Target, phosphoribosyl-ATP pyrophosphatase from Pseudomonas putida: MSDTLNRLAEVLEERKQAAPDSSYVASLYHKGLNKILEKLGEESVETIIAAKDAQISKDYSDVIYETADLWFHSLVMLSALGQHPQAVLDELERRFGLSGHDEKAARQPSA

Starting antibody Fv: VH: QVQLVQSGAEVKKPGASVKVSCKAFGYTFTDYKIHWVRQAPGQGLEWVGWIRPKNGGTNYAQKFQGRVTMTRDTSISTAYMELSRLRSDDTAVYYCAREVYTIDTRRVFPYWGQGTMVTVSS VL: DIQMTQSPSSVSASVGDRVTIACRASQSKDDDLNWYQQRPGKAPQLLIYAASILASGVPSRFSGSGSGTDFTLTINSLQPEDFATYYCQQLTRKRATFGGGTKLEIK

In silico complex, binder last:
């Protein structure tokens, strides 16, 4: 799982050196952050629509594909801002650990 | 290498049905949608619909709803399009095309079958 | 649904000319527009995707531009092999829509 995010981050970094007319990602970097953010918003809406459609059709393929698009454009945004997806994973992990540590610390005085 | 190979030309009478096949080579058949596009002689491209081979899900253009059925056989990596109650204006070349969507692209049809001529005449 | 309108329906031009073909979408679908080239008797071939990105092996005399509802395909120095019909396409997760096509004829 984390290997896929690492591999994707490497590819996104490599595409910063690619010609804008040779790759979709390279074209996004060329157009700039505002274009990347526009695409992120679009994919958020498409993900919502795909989820509503799946409730009726019972075909969940599109919600997976649109969620992948949403994650993908989030990673492009992070890469354009010089951030690695591990930073997001570290924040999520902190929330697991902080919640557990805070509960234990509050309940168990030191011996 | 990716290849789509279609069944041979068909001659049908009005009112009959035709079933065109599209056999996929060089990739995991269940990973990608197969679209069907037709072209009447001297006319433009007309989208018929798609099938998702993984689960058999389909979506058809409104014009063909009720007359077209798309199926697949994953054991032989083959998609099918069946068109019923044929009429003379269904005479066309029918293409299958594989949708691709990768990190470097948006949704595109880079791979097409060779086309299947279906002639409907009395 | 999205409708795609191409203009002109045909164009006559000479080798070396610059040719511009227009495509309008009925709804805004920024940069999700594809172009295909179809030579007589052949299946269509992908030419441009995401409005402006050249497919592999496509000569640099081809270019695409536009966003929103208005898109153009430009051939900057027409060659004899460019004699074909060109189609724009909107392709979403649910459906595909092609423009009516533009036939490019050599004078």
């Amino acid at each position: 799982m984390s290997d896929t995010l690492n591999r994707l981050a490497e590819v996104l970094e490599e595409r910063k050196q690619a010609a804008p007319d040779s790759s979709y990602v390279a074209s996004l970097y060329h157009k700039g952050l505002n274009k990347i953010l526009e695409k992120l918003g679009e994919e958020s809406v498409e993900t919502i629509i795909a989820a509503k459609d799946a409730q009726i059709s019972k075909d969940y393929s599109d919600v997976i594909y649109e969620t992948a698009d949403l994650w993908f454009h989030s990673l492009v945004m992070l890469s354009a801002l010089g951030q690695h997806p591990q930073a997001v994973l570290d924040e999520l992990e902190r929330r697991f650990g902080l919640s557990g540590h805070d509960e234990k610390a509050a309940r168990q005085p030191s011996a | 290498q990716v290849q789509l190979v279609q069944s041979g030309a068909e001659v049908k009478k009005p009112g009959a049905s035709v079933k065109v096949s599209c056999k996929a080579f060089g990739y995991t058949f269940t990973d990608y949608k197969i679209h069907w596009v037709r072209q009447a002689p001297g006319q433009g491209l007309e989208w018929v619909g798609w099938i998702r081979p993984k689960n058999g899900g389909t979506n058809y253009a409104q014009k063909f709803q009720g007359r077209v059925t798309m199926t697949r056989d994953t054991s032989i990596s083959t998609a099918y399009m069946e068109l019923s109650r044929l009429r003379s204006d269904d005479t066309a070349v029918y293409y299958c095309a594989r949708e691709v969507y990768t990190i470097d692209t948006r949704r595109v049809f880079p791979y097409w079958g060779q086309g299947t001529m279906v002639t409907v005449s009395s | 649904d999205i409708q795609m309108t191409q203009s002109p329906s045909s164009v006559s031009a000479s080798v070396g000319d610059r040719v511009t073909i227009a495509c309008r979408a009925s709804q805004s679908k920024d940069d999700d527009l594809n172009w295909y080239q179809q030579r007589p008797g052949k299946a269509p071939q992908l030419l441009i995707y995401a409005a402006s990105i050249l497919a592999s092996g496509v000569p640099s005399r081809f270019s695409g531009s536009g966003s929103g509802t208005d898109f153009t395909l430009t051939i900057n120095s027409l060659q004899p092999e460019d004699f074909a019909t060109y189609y724009c396409q909107q392709l979403t997760r649910k459906r595909a829509t092609f423009g009516g096509g533009t036939k490019l004829e050599i004078k």

The site was mostly helical. It included an acidic patch (target Glu46, Asp53, Asp59, Asp62, Glu66), a lysine-bearing stretch (Lys31, Lys35, Lys39), and a loop leading into Tyr24, near the hydrophobic Val25 and Phe72. All structures and binding outcomes here were computed, not measured. Numbering runs sequentially along each chain.

The first variant combined heavy-chain Asn55→Ser + Pro110→Ala with light-chain Arg93→Pro. The asparagine had hydrogen-bonded to target Asp59, the heavy-chain proline had no stable contact, and the arginine had formed salt bridges with target Glu46, Asp53, Asp62 and Glu66. The variant was predicted to bind far worse, with no reliable pose. Losing a positive charge among those acids was a plausible cause.

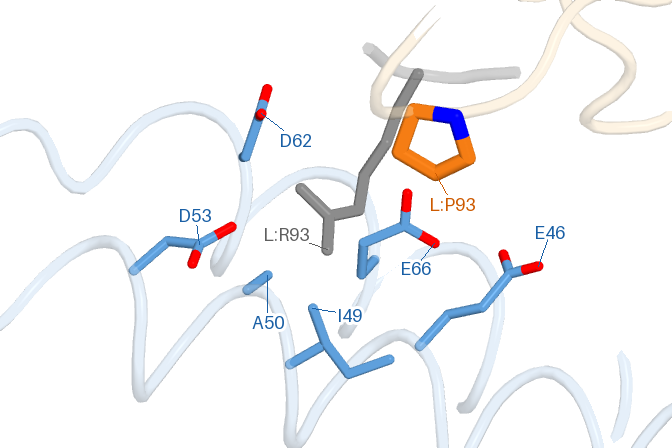
Light-chain Arg93→Pro, with the old side chain gray, the new one orange, and target residues including Glu46, Asp53, Asp62 and Glu66 blue. Here and below, any dashes link polar atoms that lie close in one sampled model; a bond that most other predictions lack is treated as absent in the text.

Next came heavy-chain Tyr101→Asp with light-chain Arg93→Tyr + Lys94→His. Besides the arginine's network, the old residues had supplied a hydrogen bond to target Asp69 (the tyrosine) and a salt bridge to target Asp53 (the lysine). Predicted binding fell sharply, and no convincing complex emerged. A more negative binder probably suited this acidic surface poorly.

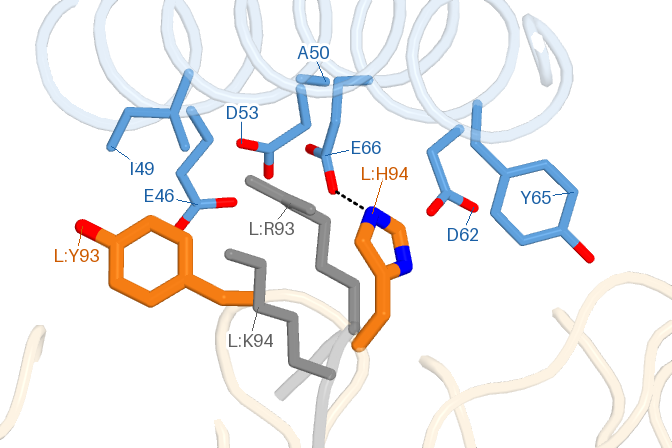
Light-chain Arg93→Tyr + Lys94→His beside target Glu46, Asp53, Asp62 and Glu66.

Heavy-chain Arg106→Gly was tried with light-chain Ile53→Val + Arg93→Ser. The heavy-chain arginine had touched target Tyr24 and paired with Glu43, while the isoleucine had rested on target Asp21, Ser22 and Tyr24. These swaps were predicted to diminish binding. Glycine only grazed target Tyr24, valine stayed on the loop, and serine hydrogen-bonded to target Glu46 and Glu66, perhaps a weak substitute for salt bridges.

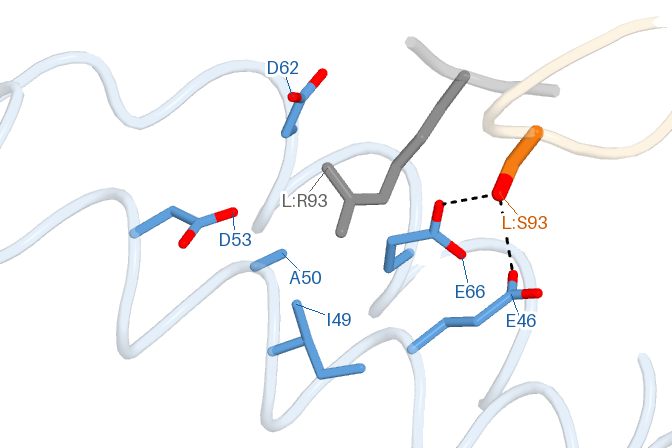
Light-chain Arg93→Ser among target Glu46, Asp53, Asp62 and Glu66.

Light-chain Ile53→Val + Lys94→Leu altered the residues that met the target's Asp21 loop and Asp53, respectively. Predicted binding was about unchanged. Valine lay against target Ser22, Ser23 and Tyr24, and leucine merely brushed the acids, suggesting that the lysine's salt bridge was dispensable here.

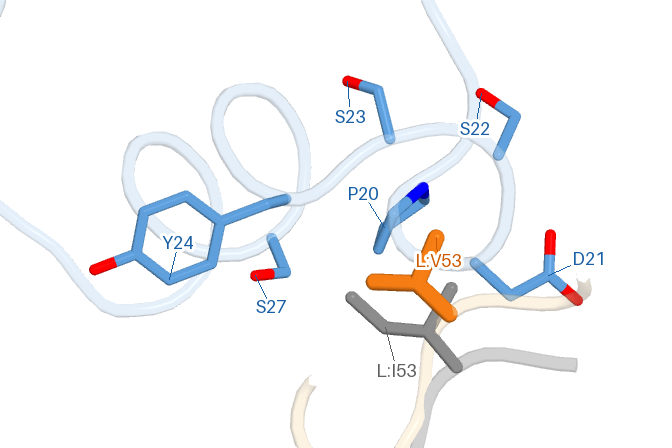
Light-chain Ile53→Val against target Asp21, Ser22, Ser23 and Tyr24.

Still on the starting design, heavy-chain Arg106→Gly joined light-chain Arg93→Pro + Lys94→Tyr. Each replaced residue had paired with target acids. This variant was predicted to bind much worse and could not be placed confidently, likely because so much complementary charge disappeared at once.

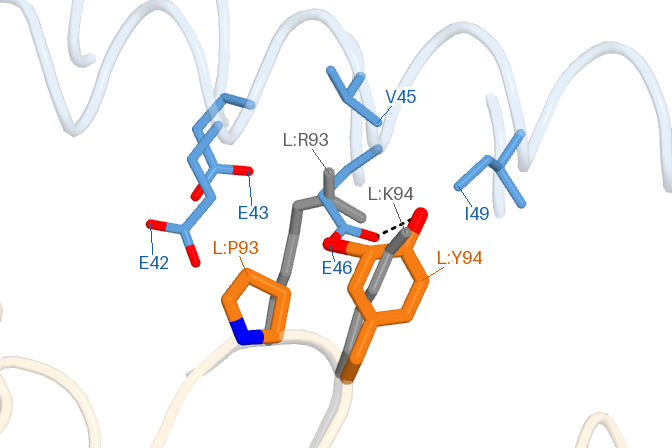
Light-chain Arg93→Pro + Lys94→Tyr, with the old binder laid onto the new pose, near target Glu42, Glu43 and Glu46.

Light-chain Asp30→Ser + Ile53→Val paired the loop-facing swap with replacement of an aspartate that had bridged to target Lys35 while sitting near Glu38 and Glu42. The pair was predicted to boost binding, and it became the best design so far. Serine made no lasting contact, while valine and light-chain Ala50 both met target Tyr24. Relief of acid-to-acid repulsion may have helped, though neither swap was tested alone.

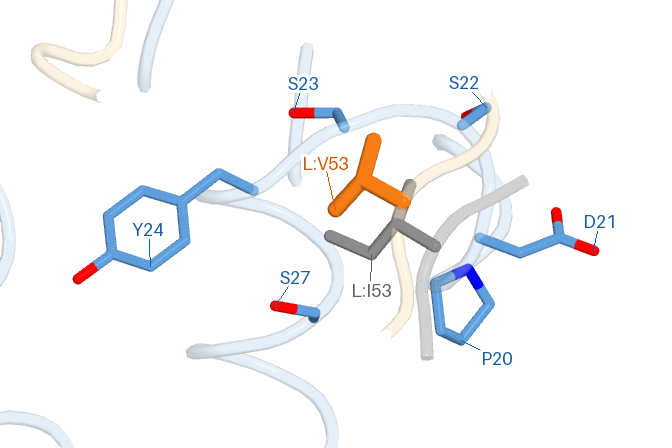
Light-chain Ile53→Val alongside target Ser22, Ser23 and Tyr24.

On that new background came heavy-chain Asp104→Phe with light-chain Lys94→Tyr. The aspartate had hydrogen-bonded to the backbone of target Tyr24 and touched Phe72, and the lysine had paired with target Asp53. Predicted binding held level, and neither swap was kept. Phenylalanine nestled among target Arg15, Tyr24, Val25 and Phe72, and tyrosine hydrogen-bonded to target Glu66. New packing may have balanced the lost polar contacts.

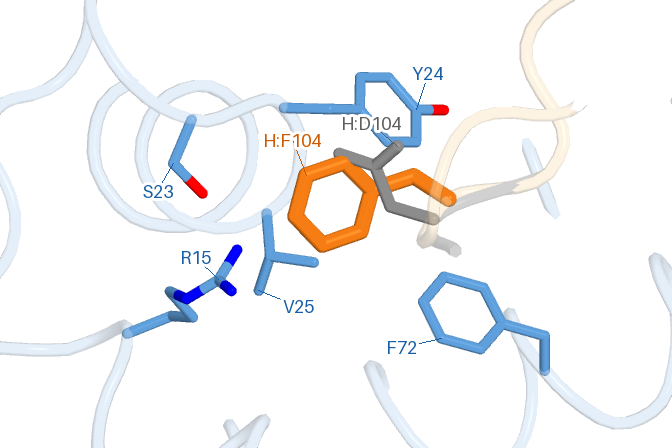
Heavy-chain Asp104→Phe among target Arg15, Tyr24, Val25 and Phe72.

Heavy-chain Asn55→Ser with light-chain Val53→Ile + Arg93→Pro changed the partners of target Asp59, the Ser22 loop and the acidic patch, respectively. A large drop in binding was predicted. Isoleucine still covered the loop, but serine scarcely reached target Ser61 and proline only leaned on target Glu66. The missing salt bridges again offered a likely explanation.

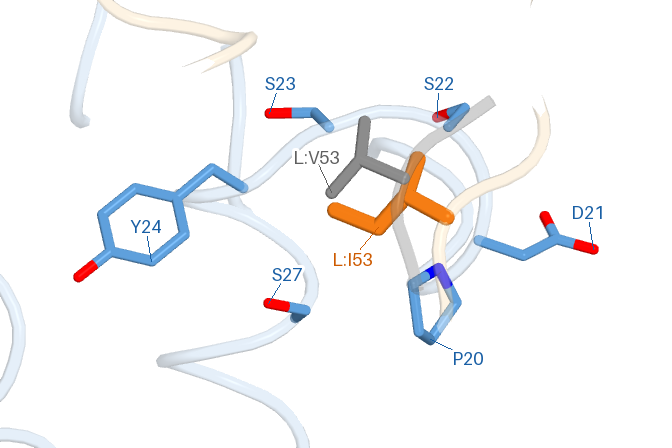
Light-chain Val53→Ile beside target Asp21, Ser22, Ser23 and Tyr24.

Heavy-chain Arg106→Gly was then paired with light-chain Ser30→Asp. The arginine had contacted target Tyr24 and Glu43, whereas the serine had no regular partner. The result was predicted to bind far worse. The binder shifted, glycine hardly reached target Tyr24, and aspartate paired with target Lys39 but sat near Glu42. Lost packing and renewed repulsion could both have contributed.

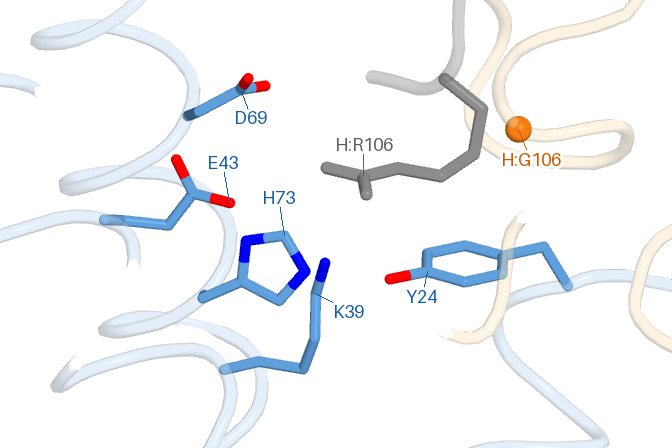
Heavy-chain Arg106→Gly near target Tyr24, Lys39 and Glu43.

Another variant put heavy-chain Arg106→Gly with light-chain Val53→Ile + Arg93→Pro, at positions that had met target Tyr24, the adjoining loop and the acidic patch. It was predicted to diminish binding greatly. Glycine again made little contact, and proline touched target Glu46 and Glu66 without offsetting their charge. Isoleucine's hold on the loop apparently could not compensate.

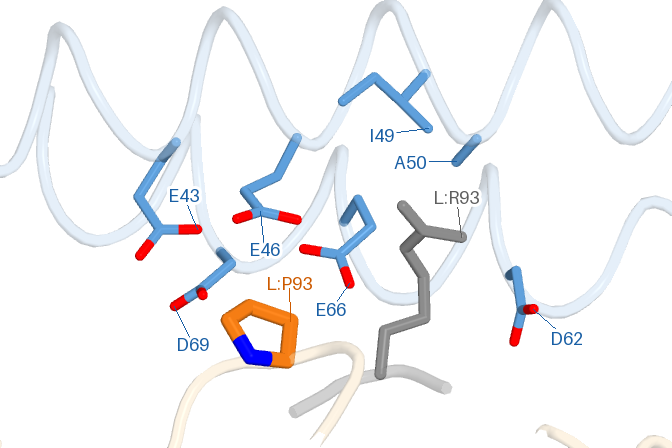
Light-chain Arg93→Pro amid target Glu46, Asp62 and Glu66.

Heavy-chain Thr105→Lys came with light-chain Asp31→His + Lys94→His. The threonine had hydrogen-bonded to target Asp69 and touched Phe72, the aspartate had grazed target Lys39, and the lysine had paired with target Asp53. This variant was predicted to bind worse. The new lysine kept the Phe72 contact, and light-chain His31 hydrogen-bonded to target Lys31 and Lys35. However, salt bridges to target Glu43, Asp53, Asp59 and Glu66 were lost, perhaps outweighing the gains.

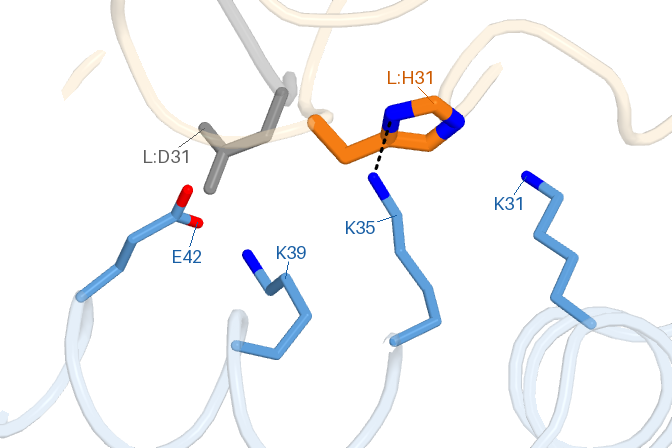
Light-chain Asp31→His near target Lys31, Lys35, Lys39 and Glu42.

Heavy-chain Arg52→Asn with light-chain Val53→Gln replaced an arginine that had bridged target Asp59 and Asp62 and a valine that had covered the target loop. Predicted binding dropped steeply, leaving no trustworthy pose. Lost charge pairing, poorer loop packing or both could have been responsible.

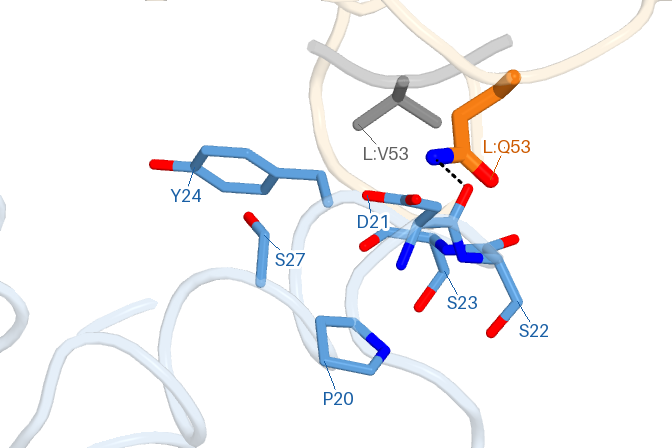
Light-chain Val53→Gln next to target Ser22, Ser23 and Tyr24.

Heavy-chain Asp104→Trp was combined with light-chain Leu54→Tyr. The aspartate had met target Tyr24 and Phe72, and the leucine had shared a backbone hydrogen bond with target Asp21. Little change in binding was predicted, so the best design so far stood. Tryptophan reached target Leu8, Val11, Val25 and Phe72, while tyrosine kept the backbone bond and added contact with Asp21. The contacts did not explain why this brought no gain.

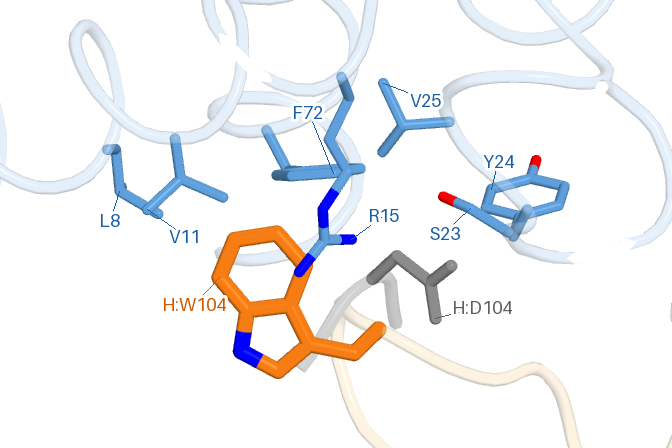
Heavy-chain Asp104→Trp among target Leu8, Val11, Val25 and Phe72.

Heavy-chain Thr105→Ile accompanied light-chain Lys29→Ile + Lys94→Leu. The threonine had contacted target Asp69 and Phe72, and the lysines had respectively skimmed target Glu42 and paired with Asp53. Much worse binding was predicted, without a dependable pose. Putting several hydrophobic side chains opposite acids was probably costly, although the leucine had been tolerated earlier.

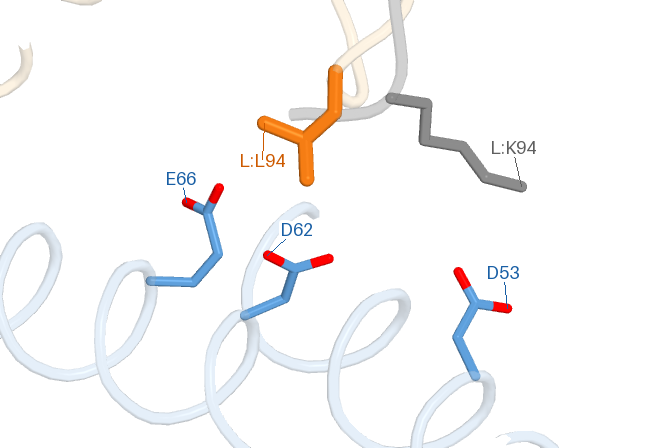
Light-chain Lys94→Leu facing target Asp53, Asp62 and Glu66.

Heavy-chain Arg106→Pro + Pro110→Ala went in with light-chain Asp32→Lys. The arginine had touched target Tyr24 and paired with Glu43, but lay near the like-charged Lys39. The other two residues had no stable contact in this background. The variant was predicted to bind better, and all three swaps were carried forward. The new proline and lysine both lay against target Tyr24, the lysine also hydrogen-bonding to it despite the nearby Lys39. Heavy-chain Asp104 gained hydrogen bonds to target Ser23 and the Val25 backbone. Unlike glycine, proline may have preserved packing while stiffening its loop, but the credit could not be divided.

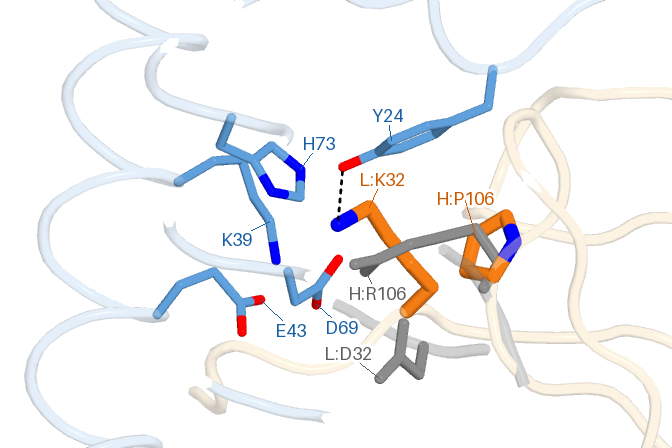
Heavy-chain Arg106→Pro and light-chain Asp32→Lys around target Tyr24, Lys39 and Glu43.

Heavy-chain Gly56→Ala + Val100→Ser with light-chain Thr92→Asn changed residues that had no persistent target contact. The set was predicted to boost binding slightly and was kept. The new residues also lacked steady partners, but heavy-chain Ile103 now touched target Phe72, heavy-chain Arg107 regained its salt bridge to target Glu66, and light-chain Asp31 paired with target Lys39. Any benefit was presumably indirect, through loop shape.

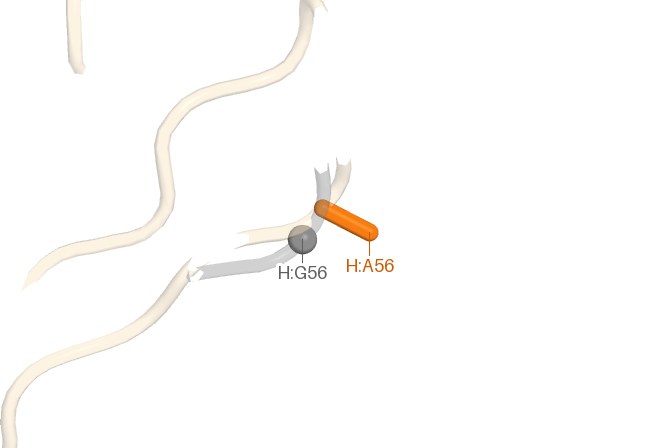
Heavy-chain Gly56→Ala, with no target residue close enough to be drawn.

That variant was the best overall, predicted to bind far better than the start: VH: QVQLVQSGAEVKKPGASVKVSCKAFGYTFTDYKIHWVRQAPGQGLEWVGWIRPKNAGTNYAQKFQGRVTMTRDTSISTAYMELSRLRSDDTAVYYCARESYTIDTPRVFAYWGQGTMVTVSS VL: DIQMTQSPSSVSASVGDRVTIACRASQSKSDKLNWYQQRPGKAPQLLIYAASVLASGVPSRFSGSGSGTDFTLTINSLQPEDFATYYCQQLNRKRATFGGGTKLEIK

It carried heavy-chain Gly56→Ala + Val100→Ser + Arg106→Pro + Pro110→Ala and light-chain Asp30→Ser + Asp32→Lys + Ile53→Val + Thr92→Asn.

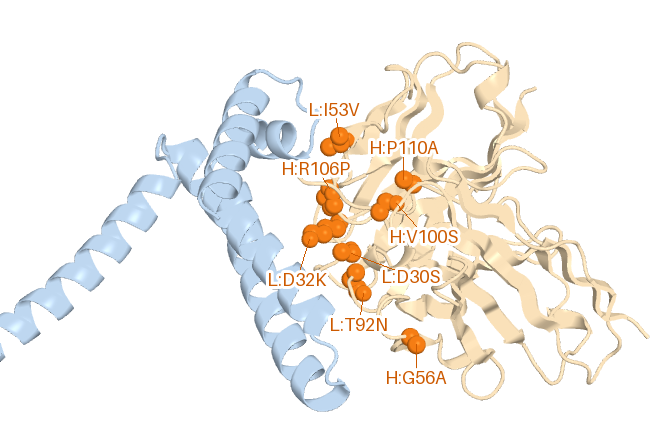
The final complex, with the target pale blue, the binder pale orange, and side chains that differ from the start as orange spheres.

Overall, the predictions favored positive side chains against the target's acidic patch: light-chain Arg93 toward target Glu46 and Asp53, heavy-chain Arg52 toward target Asp59 and Asp62, and heavy-chain Lys33 and Arg107 in support. Every variant that replaced light-chain Arg93 or heavy-chain Arg52 fared worse, though always alongside other swaps. Light-chain Lys94 appeared more replaceable.

Around target Tyr24 and its loop, they favored compact packing from heavy-chain Pro106 and light-chain Ala50 and Val53, with a backbone hydrogen bond from light-chain position 54 to target Asp21. Heavy-chain Ile103 supplied hydrophobic contact with target Leu8 and Phe72, while heavy-chain position 104 accepted either a hydrogen-bonding aspartate or a large aromatic. The combinations tested argued against glycine at heavy-chain 106, an acid at light-chain 30 and, most consistently, stripping positive charge from the face that met the acidic patch.